# Editing a nanobody against a bacterial Pleckstrin homology domain-containing protein

The most distinctive residue of this site was a loop lysine, whose long side chain followed an acidic, asparagine-rich stretch. It belonged to the target, a bacterial Pleckstrin homology domain-containing protein.

Target sequence: MAYVKYKELTKYFNFNKEIEIKELPKYVLDYVNDNEKIYKAYKTKRDKAVFTDKRMILFDVSVLSTVKKIHIIPYKSISTAAISFKPTKSSIFISFDSGYQMRLDFINQNADSKTELRKLYSKIMDSIL

Starting nanobody: QVQLQQSGGGLVQAGGSLRLSCAASGRTSSVYVVGWFRQAPGKEREFVGGINFVLDTITYADSVRGRFTISRDDAKATVYLQMNSLKPEDTAVYYCATLSYYVKSYSIDYFEIWGQGTQVTVSS

Predicted starting complex, target first:
Amino acid sequence: MAYVKYKELTKYFNFNKEIEIKELPKYVLDYVNDNEKIYKAYKTKRDKAVFTDKRMILFDVSVLSTVKKIHIIPYKSISTAAISFKPTKSSIFISFDSGYQMRLDFINQNADSKTELRKLYSKIMDSIL
Amino acid sequence: QVQLQQSGGGLVQAGGSLRLSCAASGRTSSVYVVGWFRQAPGKEREFVGGINFVLDTITYADSVRGRFTISRDDAKATVYLQMNSLKPEDTAVYYCATLSYYVKSYSIDYFEIWGQGTQVTVSS
């Protein structure tokens, strides 16, 4: 079921900054279905991430790279989750039905971005009920 | 939050033209898609056309293609519906609508924020 190892993905999950949906490149938008709502988009350490109403999509499409990875994490594969807030960093901890776990690290956090992250976390949790 | 204010409706003879306006206010940077819908007396609200600011695309329903044109004025945060070659069957209340999330589909069920409606009457 889940083919994503905790250690392998941790280094891709540094979410540096929320970005505007209008700034998303076409290759990102092409992976989102016509009836799928985009809640938030982030610049990550490696590329982009998109949170939709159904799934999280982690892009790792480096320029000039011969190997490209796009990780799709459906919300309904999530068993449990937790969120923590620190002064400049927030984290979402996820356990999957498979028993695999991951941590999403949101850096450069302030009061406003924490508020937006809290709203996103609530929407994700609504999707797994 | 986003609010939509409409203007520009009225009475016009068949074959005539009319331009509707849909002005957005509030958090206009979150307006990704604007849809135009219409509702004739005794009928369900139907899609007329829409503009997607993320993809820079414009879509029309088959019944109005070639007669209606959607345009925008980004400085005024306003979307226009230019209606040419009007027919009596175009008579309806016209609505512009948007939503606070990005979605590609123009399914009416996705639209959460609606303008107040503008009556368009096309006489024979």
């Amino acid at each position: 079921m889940a083919y994503v190892k905790y250690k392998e993905l941790t280094k891709y999950f540094n979410f540096n900054k929320e970005i505007e949906i209008k700034e998303l490149p076409k290759y990102v938008l092409d992976y989102v279905n016509d009836n799928e709502k985009i809640y938030k988009a982030y610049k990550t350490k490696r590329d982009k991430a998109v949170f939709t109403d159904k799934r999280m999509i982690l892009f790792d499409v480096s320029v000039l790279s011969t190997v490209k990875k796009i990780h799709i994490i459906p919300y309904k594969s999530i068993s449990t989750a937790a969120i923590s807030f620190k002064p400049t960093k927030s984290s979402i901890f996820i356990s999957f039905d498979s028993g695999y776990q991951m941590r999403l690290d949101f850096i450069n956090q302030n009061a406003d971005s924490k508020t937006e992250l809290r709203k996103l976390y609530s929407k994700i949790m609504d999707s797994i009920l | 939050q986003v609010q939509l204010q409409q203007s520009g409706g009225g009475l016009v003879q068949a074959g005539g033209s009319l331009r509707l306006s849909c002005a957005a206010s509030g958090r206009t940077s979150s307006v990704y898609v604007v849809g135009w819908f219409r509702q004739a007396p005794g009928k369900e609200r139907e899609f007329v056309g829409g503009i997607n600011f993320v993809l820079d695309t414009i879509t029309y329903a088959d019944s109005v293609r070639g007669r209606f044109t959607i345009s925008r004025d980004d400085a005024k945060a306003t979307v226009y519906l230019q209606m040419n070659s009007l027919k009596p069957e175009d008579t309806a209340v016209y609505y512009c609508a948007t939503l606070s999330y990005y979605v590609k589909s123009y399914s009416i069920d996705y639209f959460e924020i609606w303008g107040q409606g503008t009556q368009v009457t096309v006489s024979s």

Numbering runs sequentially along each chain, with no antibody scheme. Every structure and outcome here was a computer's prediction, and none was measured at the bench.

At the start, the binder's CDR3 lay along the target loop from Asp34 to Ile38, which included that lysine, Lys37. CDR1 and CDR2 met the target's helical residues Ile21, Lys22 and Leu29. Each round edited the best design so far, the incumbent.

## Round 1: lysine 104 to threonine, tyrosine 110 to glycine

Against this target, the pair was predicted to be strongly unfavorable. Binder Lys104 had hydrogen-bonded to the target backbone at Leu29, Val32 and Asp34, and binder Tyr110 at Asn35. The edited nanobody could not be placed reliably. Threonine's short reach and glycine's missing side chain were both suspects, and the starting design stayed.

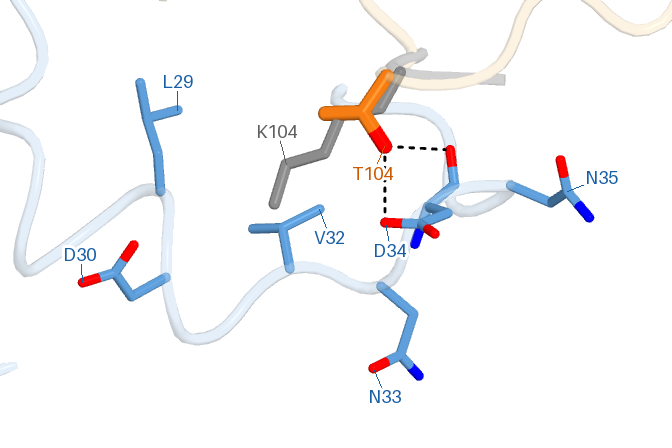
Lysine 104 to threonine near target Leu29, Val32 and Asp34, with the old side chain gray, the new one orange and target residues blue. In every panel, a dashed line is a polar contact in that particular model; the text counts only contacts that most of the models share.

## Round 2: tyrosine 101 to tryptophan, tyrosine 102 to phenylalanine

If I had to sum up this prediction in a word, it'd be better, and by a lot. Binder Trp101 still rested against target Lys37 and Tyr39, but lost tyrosine's packing and hydrogen bond with Lys123. Binder Phe102 kept its contacts with target Ile21 and Ile38, including the backbone bond to Ile38, while binder Ser29 gained a backbone hydrogen bond to target Lys22.

A broader ring at 101 or a less polar one at 102 may have suited these largely nonpolar contacts. Both edits were carried forward.

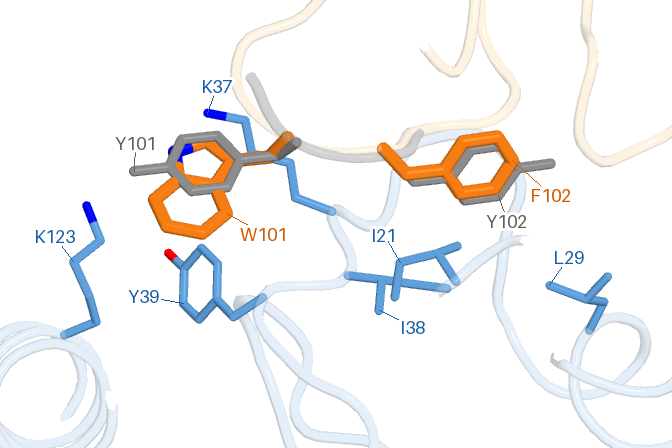
Tyrosine 101 to tryptophan and tyrosine 102 to phenylalanine, with target Ile21, Lys37, Ile38, Tyr39 and Lys123.

## Round 3: serine 30 to arginine, tyrosine 110 to phenylalanine

Versus the incumbent, this pair was predicted to bind better. Binder Arg30 grazed target Glu20, where serine had made no lasting contact. Binder Phe110 stayed against target Asn35 and Lys37 without tyrosine's hydrogen bond, and binder Val103 left Lys37. The hydroxyl looked dispensable, though the contacts did not clearly explain the gain. Both edits were kept.

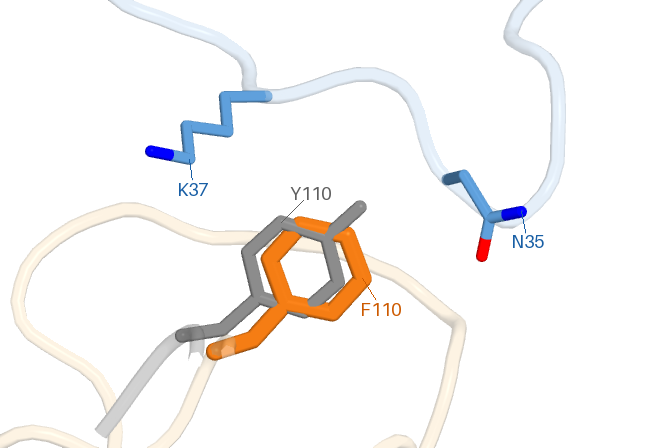
Tyrosine 110 to phenylalanine beside target Asn35 and Lys37.

## Round 4: tryptophan 101 to arginine

For this target, arginine was computed to be highly unfavorable. In the incumbent, binder Trp101 lay against target Lys37, Tyr39 and now Lys123 too. Arginine packed only against Tyr39 and brought its positive charge near Lys123. Lost packing and repulsion probably both hurt, and tryptophan stayed.

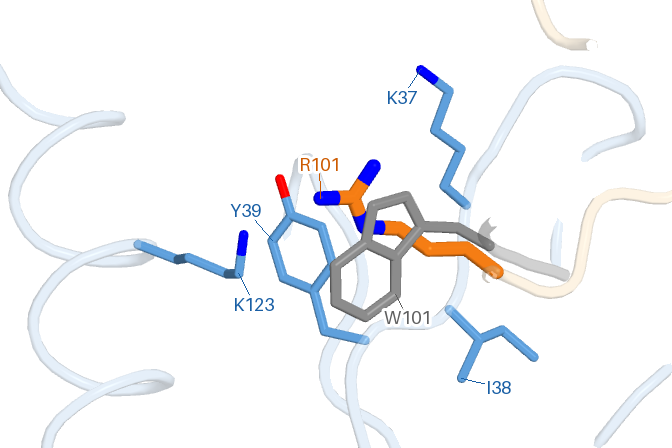
Tryptophan 101 to arginine among target Lys37, Tyr39 and Lys123.

## Round 5: valine 54 to serine

My word for this prediction would be worse, by a wide margin. Binder Val54 had nestled against target Ile21, Lys22 and Leu29, whereas serine only brushed the first two. Other contacts shifted, and a new salt bridge from binder Lys104 to target Asp34 did not compensate. A small polar group seemed a poor match for this greasy patch, and valine remained.

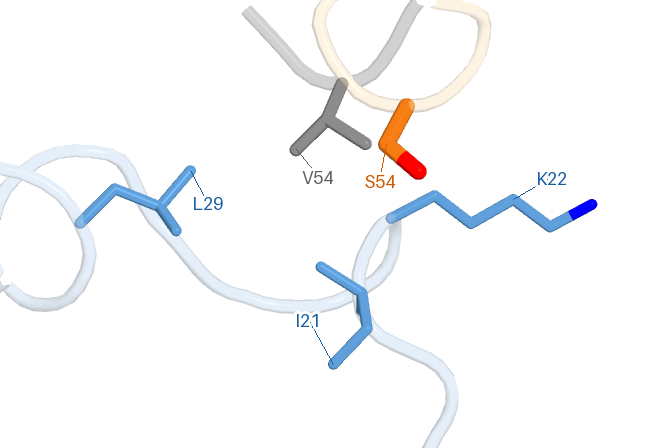
Valine 54 to serine beside target Ile21, Lys22 and Leu29.

## Round 6: tryptophan 101 to methionine, phenylalanine 102 to tryptophan

Next to the incumbent, this pair was expected to bind far worse. No trustworthy arrangement emerged, so the new contacts were unknown. Methionine may have covered target Lys37 and Tyr39 less well than a flat ring, or tryptophan may have crowded target Ile21 and Ile38. Neither edit was kept.

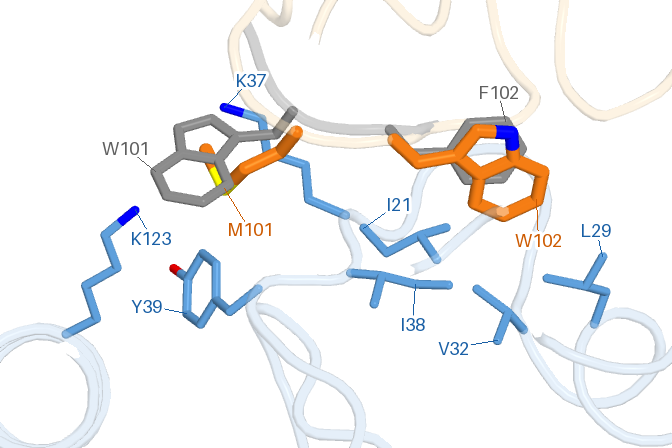
Tryptophan 101 to methionine and phenylalanine 102 to tryptophan, with target Ile21, Lys37, Ile38 and Tyr39.

## Round 7: phenylalanine 102 to leucine, valine 103 to lysine

The modelled match between these edits and the target was very unfavorable. Binder Phe102 had touched target Ile21 and Ile38, and binder Val103 target Asn35 and Glu36, but the variant's placement was uncertain. Leucine might have underfilled the ring's space, or the new lysine might have been repelled by target Lys37. Both were dropped.

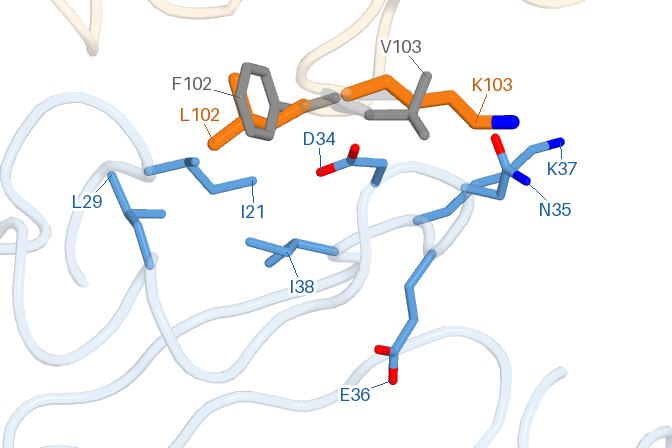
Phenylalanine 102 to leucine and valine 103 to lysine, with target Ile21, Asn35, Glu36 and Ile38.

## Round 8: tyrosine 32 to tryptophan, phenylalanine 102 to glycine

In a word, the forecast was worse, and greatly so. Binder Tyr32 had leaned on target Ile21 and Lys22, and the edited complex was too uncertain to read. Glycine removed the ring that met target Ile21 and Ile38 and could have loosened CDR3, though the bulkier tryptophan might also have hurt. The incumbent stood.

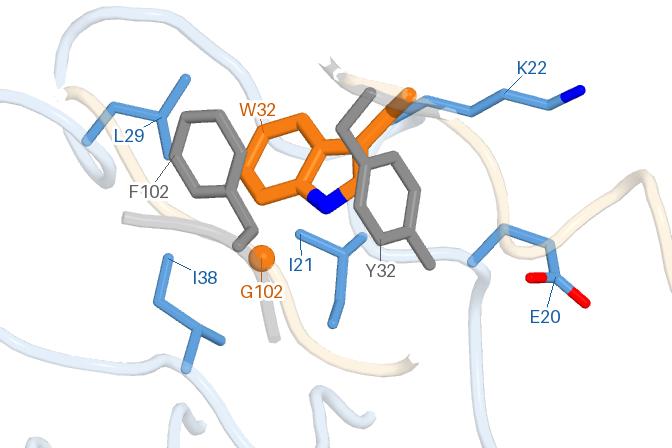
Tyrosine 32 to tryptophan and phenylalanine 102 to glycine, with target Ile21, Lys22 and Ile38.

## Round 9: valine 103 to glutamine, serine 105 to arginine

Compared with the incumbent, predicted binding was much weaker. Binder Ser105 had hydrogen-bonded to target Asp34 and Asn35, with binder Val103 against the same loop. The variant found no dependable position, perhaps because longer side chains did not fit where the backbones ran so close. Both edits were discarded.

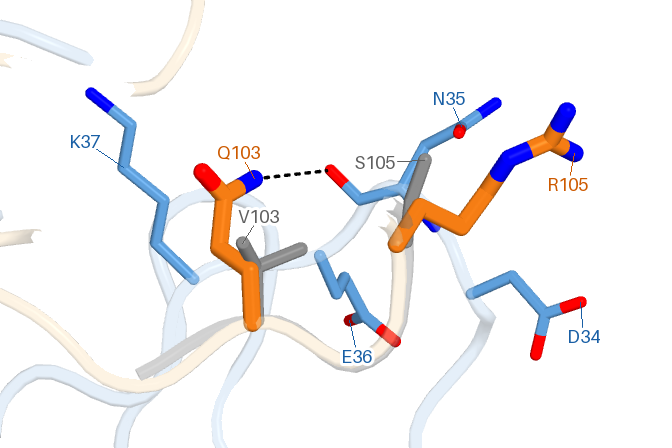
Valine 103 to glutamine and serine 105 to arginine along target Asp34 through Lys37.

## Round 10: leucine 99 to proline

Against this target, proline was predicted to be favorable. Neither residue held a steady target contact. Meanwhile, binder Ser29 lost its bond to target Lys22, and binder Val103 left target Glu36, so the contacts did not explain the gain. Proline restricts the backbone and may have steadied the base of CDR3. It joined the incumbent.

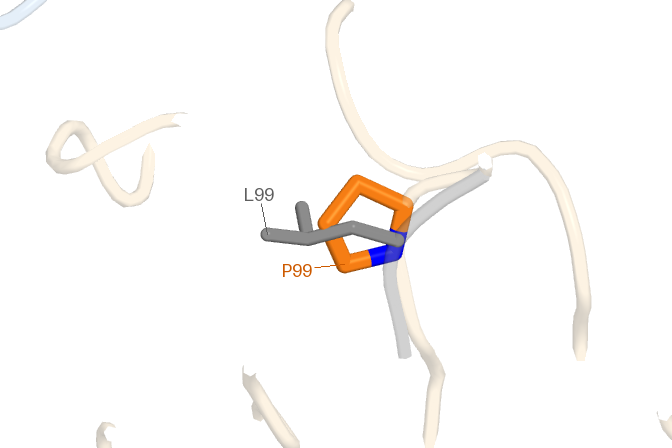
Leucine 99 to proline, with no target residue near enough to draw.

## Round 11: leucine 55 to tryptophan

Given one word for the computed result, I'd pick worse, and the drop was large. Both side chains met target Leu29, but neighboring binder Val54 lost touch with target Ile21. The big ring may have disturbed the packing next door. Leucine was retained.

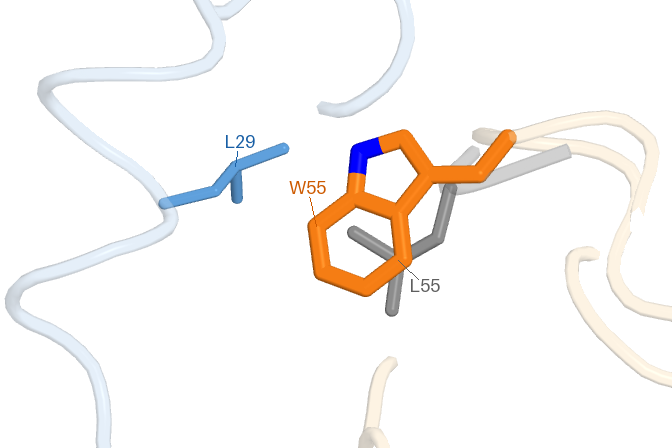
Leucine 55 to tryptophan beside target Leu29.

## Round 12: tyrosine 32 to phenylalanine

Versus the incumbent, this edit was predicted to bind about equally well. Binder Phe32 kept tyrosine's contact with target Ile21 and lost the one with Lys22, suggesting that neither the hydroxyl nor that second contact mattered much. The incumbent kept tyrosine.

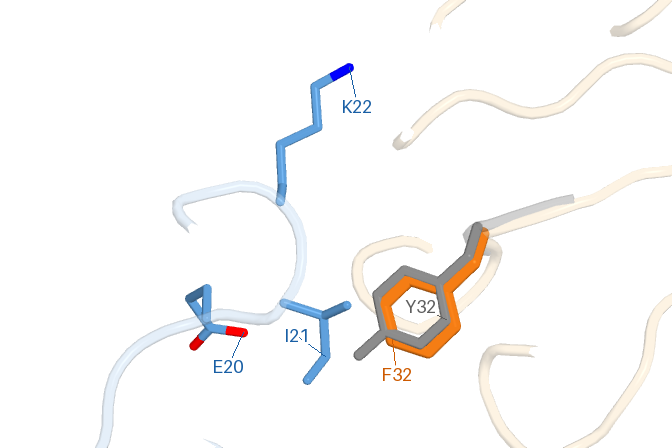
Tyrosine 32 to phenylalanine near target Glu20, Ile21 and Lys22.

## Round 13: valine 54 to methionine, lysine 104 to arginine

For this target, the pair was modelled as strongly unfavorable. Yet binder Met54 still met target Ile21, Lys22 and Leu29, and binder Arg104 kept lysine's bonds to the target backbone. Binder Asp56 even gained a salt bridge with target Lys26. The contacts left the loss unexplained, though either larger side chain might have strained the fit. Neither was adopted.

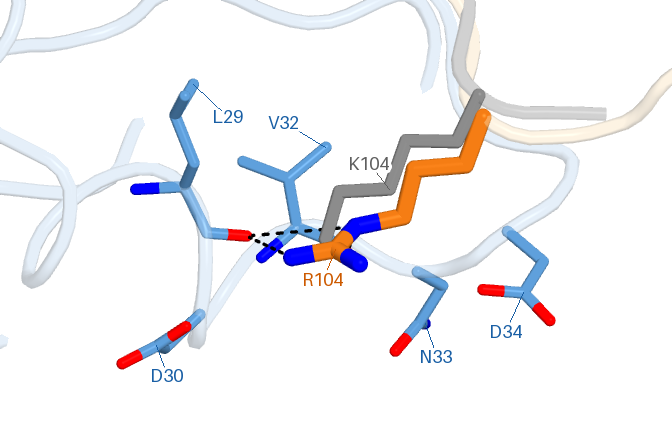
Lysine 104 to arginine near target Leu29, Val32 and Asp34.

## Round 14: lysine 104 to alanine, phenylalanine 110 to glycine

Boiled down to a word, the prediction was worse, and substantially so. Binder Ala104 kept its backbone bond and packing with target Asp34, but lost the bonds to Leu29 and Val32. Binder Gly110 gave up target Asn35 and Lys37. Either loss could have outweighed binder Ser105's new packing against target Asp34, and the incumbent held.

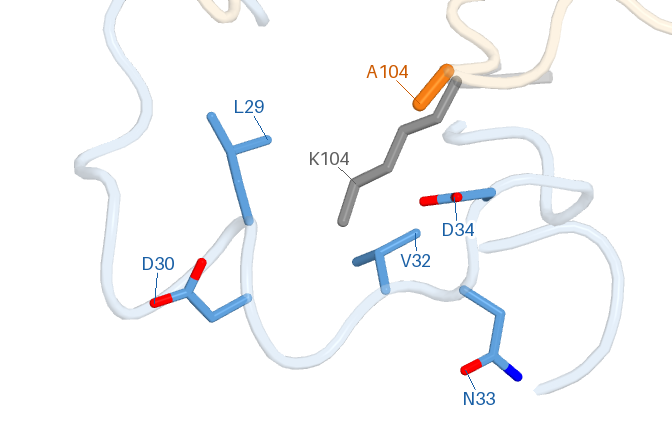
Lysine 104 to alanine near target Leu29, Val32 and Asp34.

## Round 15: serine 29 to arginine, phenylalanine 110 to methionine

Relative to the incumbent, expected binding was about the same. Binder Arg29, like serine, only skimmed target Lys22. Binder Met110 kept target Asn35 but left Lys37, which gained a salt bridge with binder Glu112, while binder Ser105 added packing against target Asp34. These changes may have cancelled out, and neither edit was carried forward.

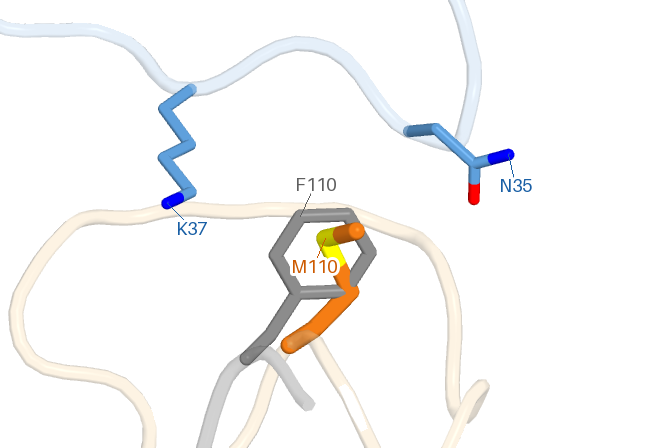
Phenylalanine 110 to methionine beside target Asn35 and Lys37.

## The resulting design

The overall best came from round 10 and was predicted to bind far better than the start, with a confidently modelled interface. It combined serine 30 to arginine, leucine 99 to proline, tyrosine 101 to tryptophan, tyrosine 102 to phenylalanine and tyrosine 110 to phenylalanine.

Final sequence: QVQLQQSGGGLVQAGGSLRLSCAASGRTSRVYVVGWFRQAPGKEREFVGGINFVLDTITYADSVRGRFTISRDDAKATVYLQMNSLKPEDTAVYYCATPSWFVKSYSIDFFEIWGQGTQVTVSS

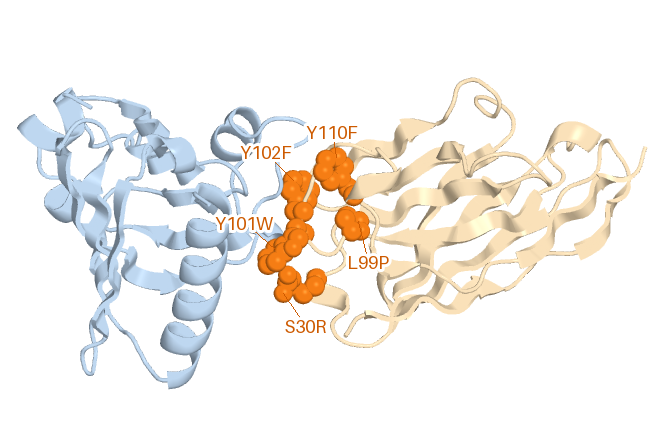
The whole final complex, with the target pale blue, the binder pale orange and side chains that differ from the start as orange spheres.

## What this target wanted from a binder

The predictions favored an interface carried by binder positions 101 to 105, with backbone bonds to target Asp34 and Ile38. They preferred tryptophan at 101 over target Lys37, Tyr39 and Lys123, together with phenylalanine at 102 against target Ile21 and Ile38. They also favored keeping binder Val103 and Ser105 compact, and a lysine at 104 reaching the target backbone at Leu29 and Val32. Most of this evidence came from paired edits, so individual contributions remained uncertain.

Around that core, the predictions favored modest hydrophobic side chains at binder positions 54 and 55, and proline at 99. Tyrosine or phenylalanine served at 32, and phenylalanine or possibly methionine at 110.

On the binder, they argued most directly against arginine at 101, serine at 54 and tryptophan at 55. They also disfavored every combination that put glycine at 102 or 110, or replaced Lys104.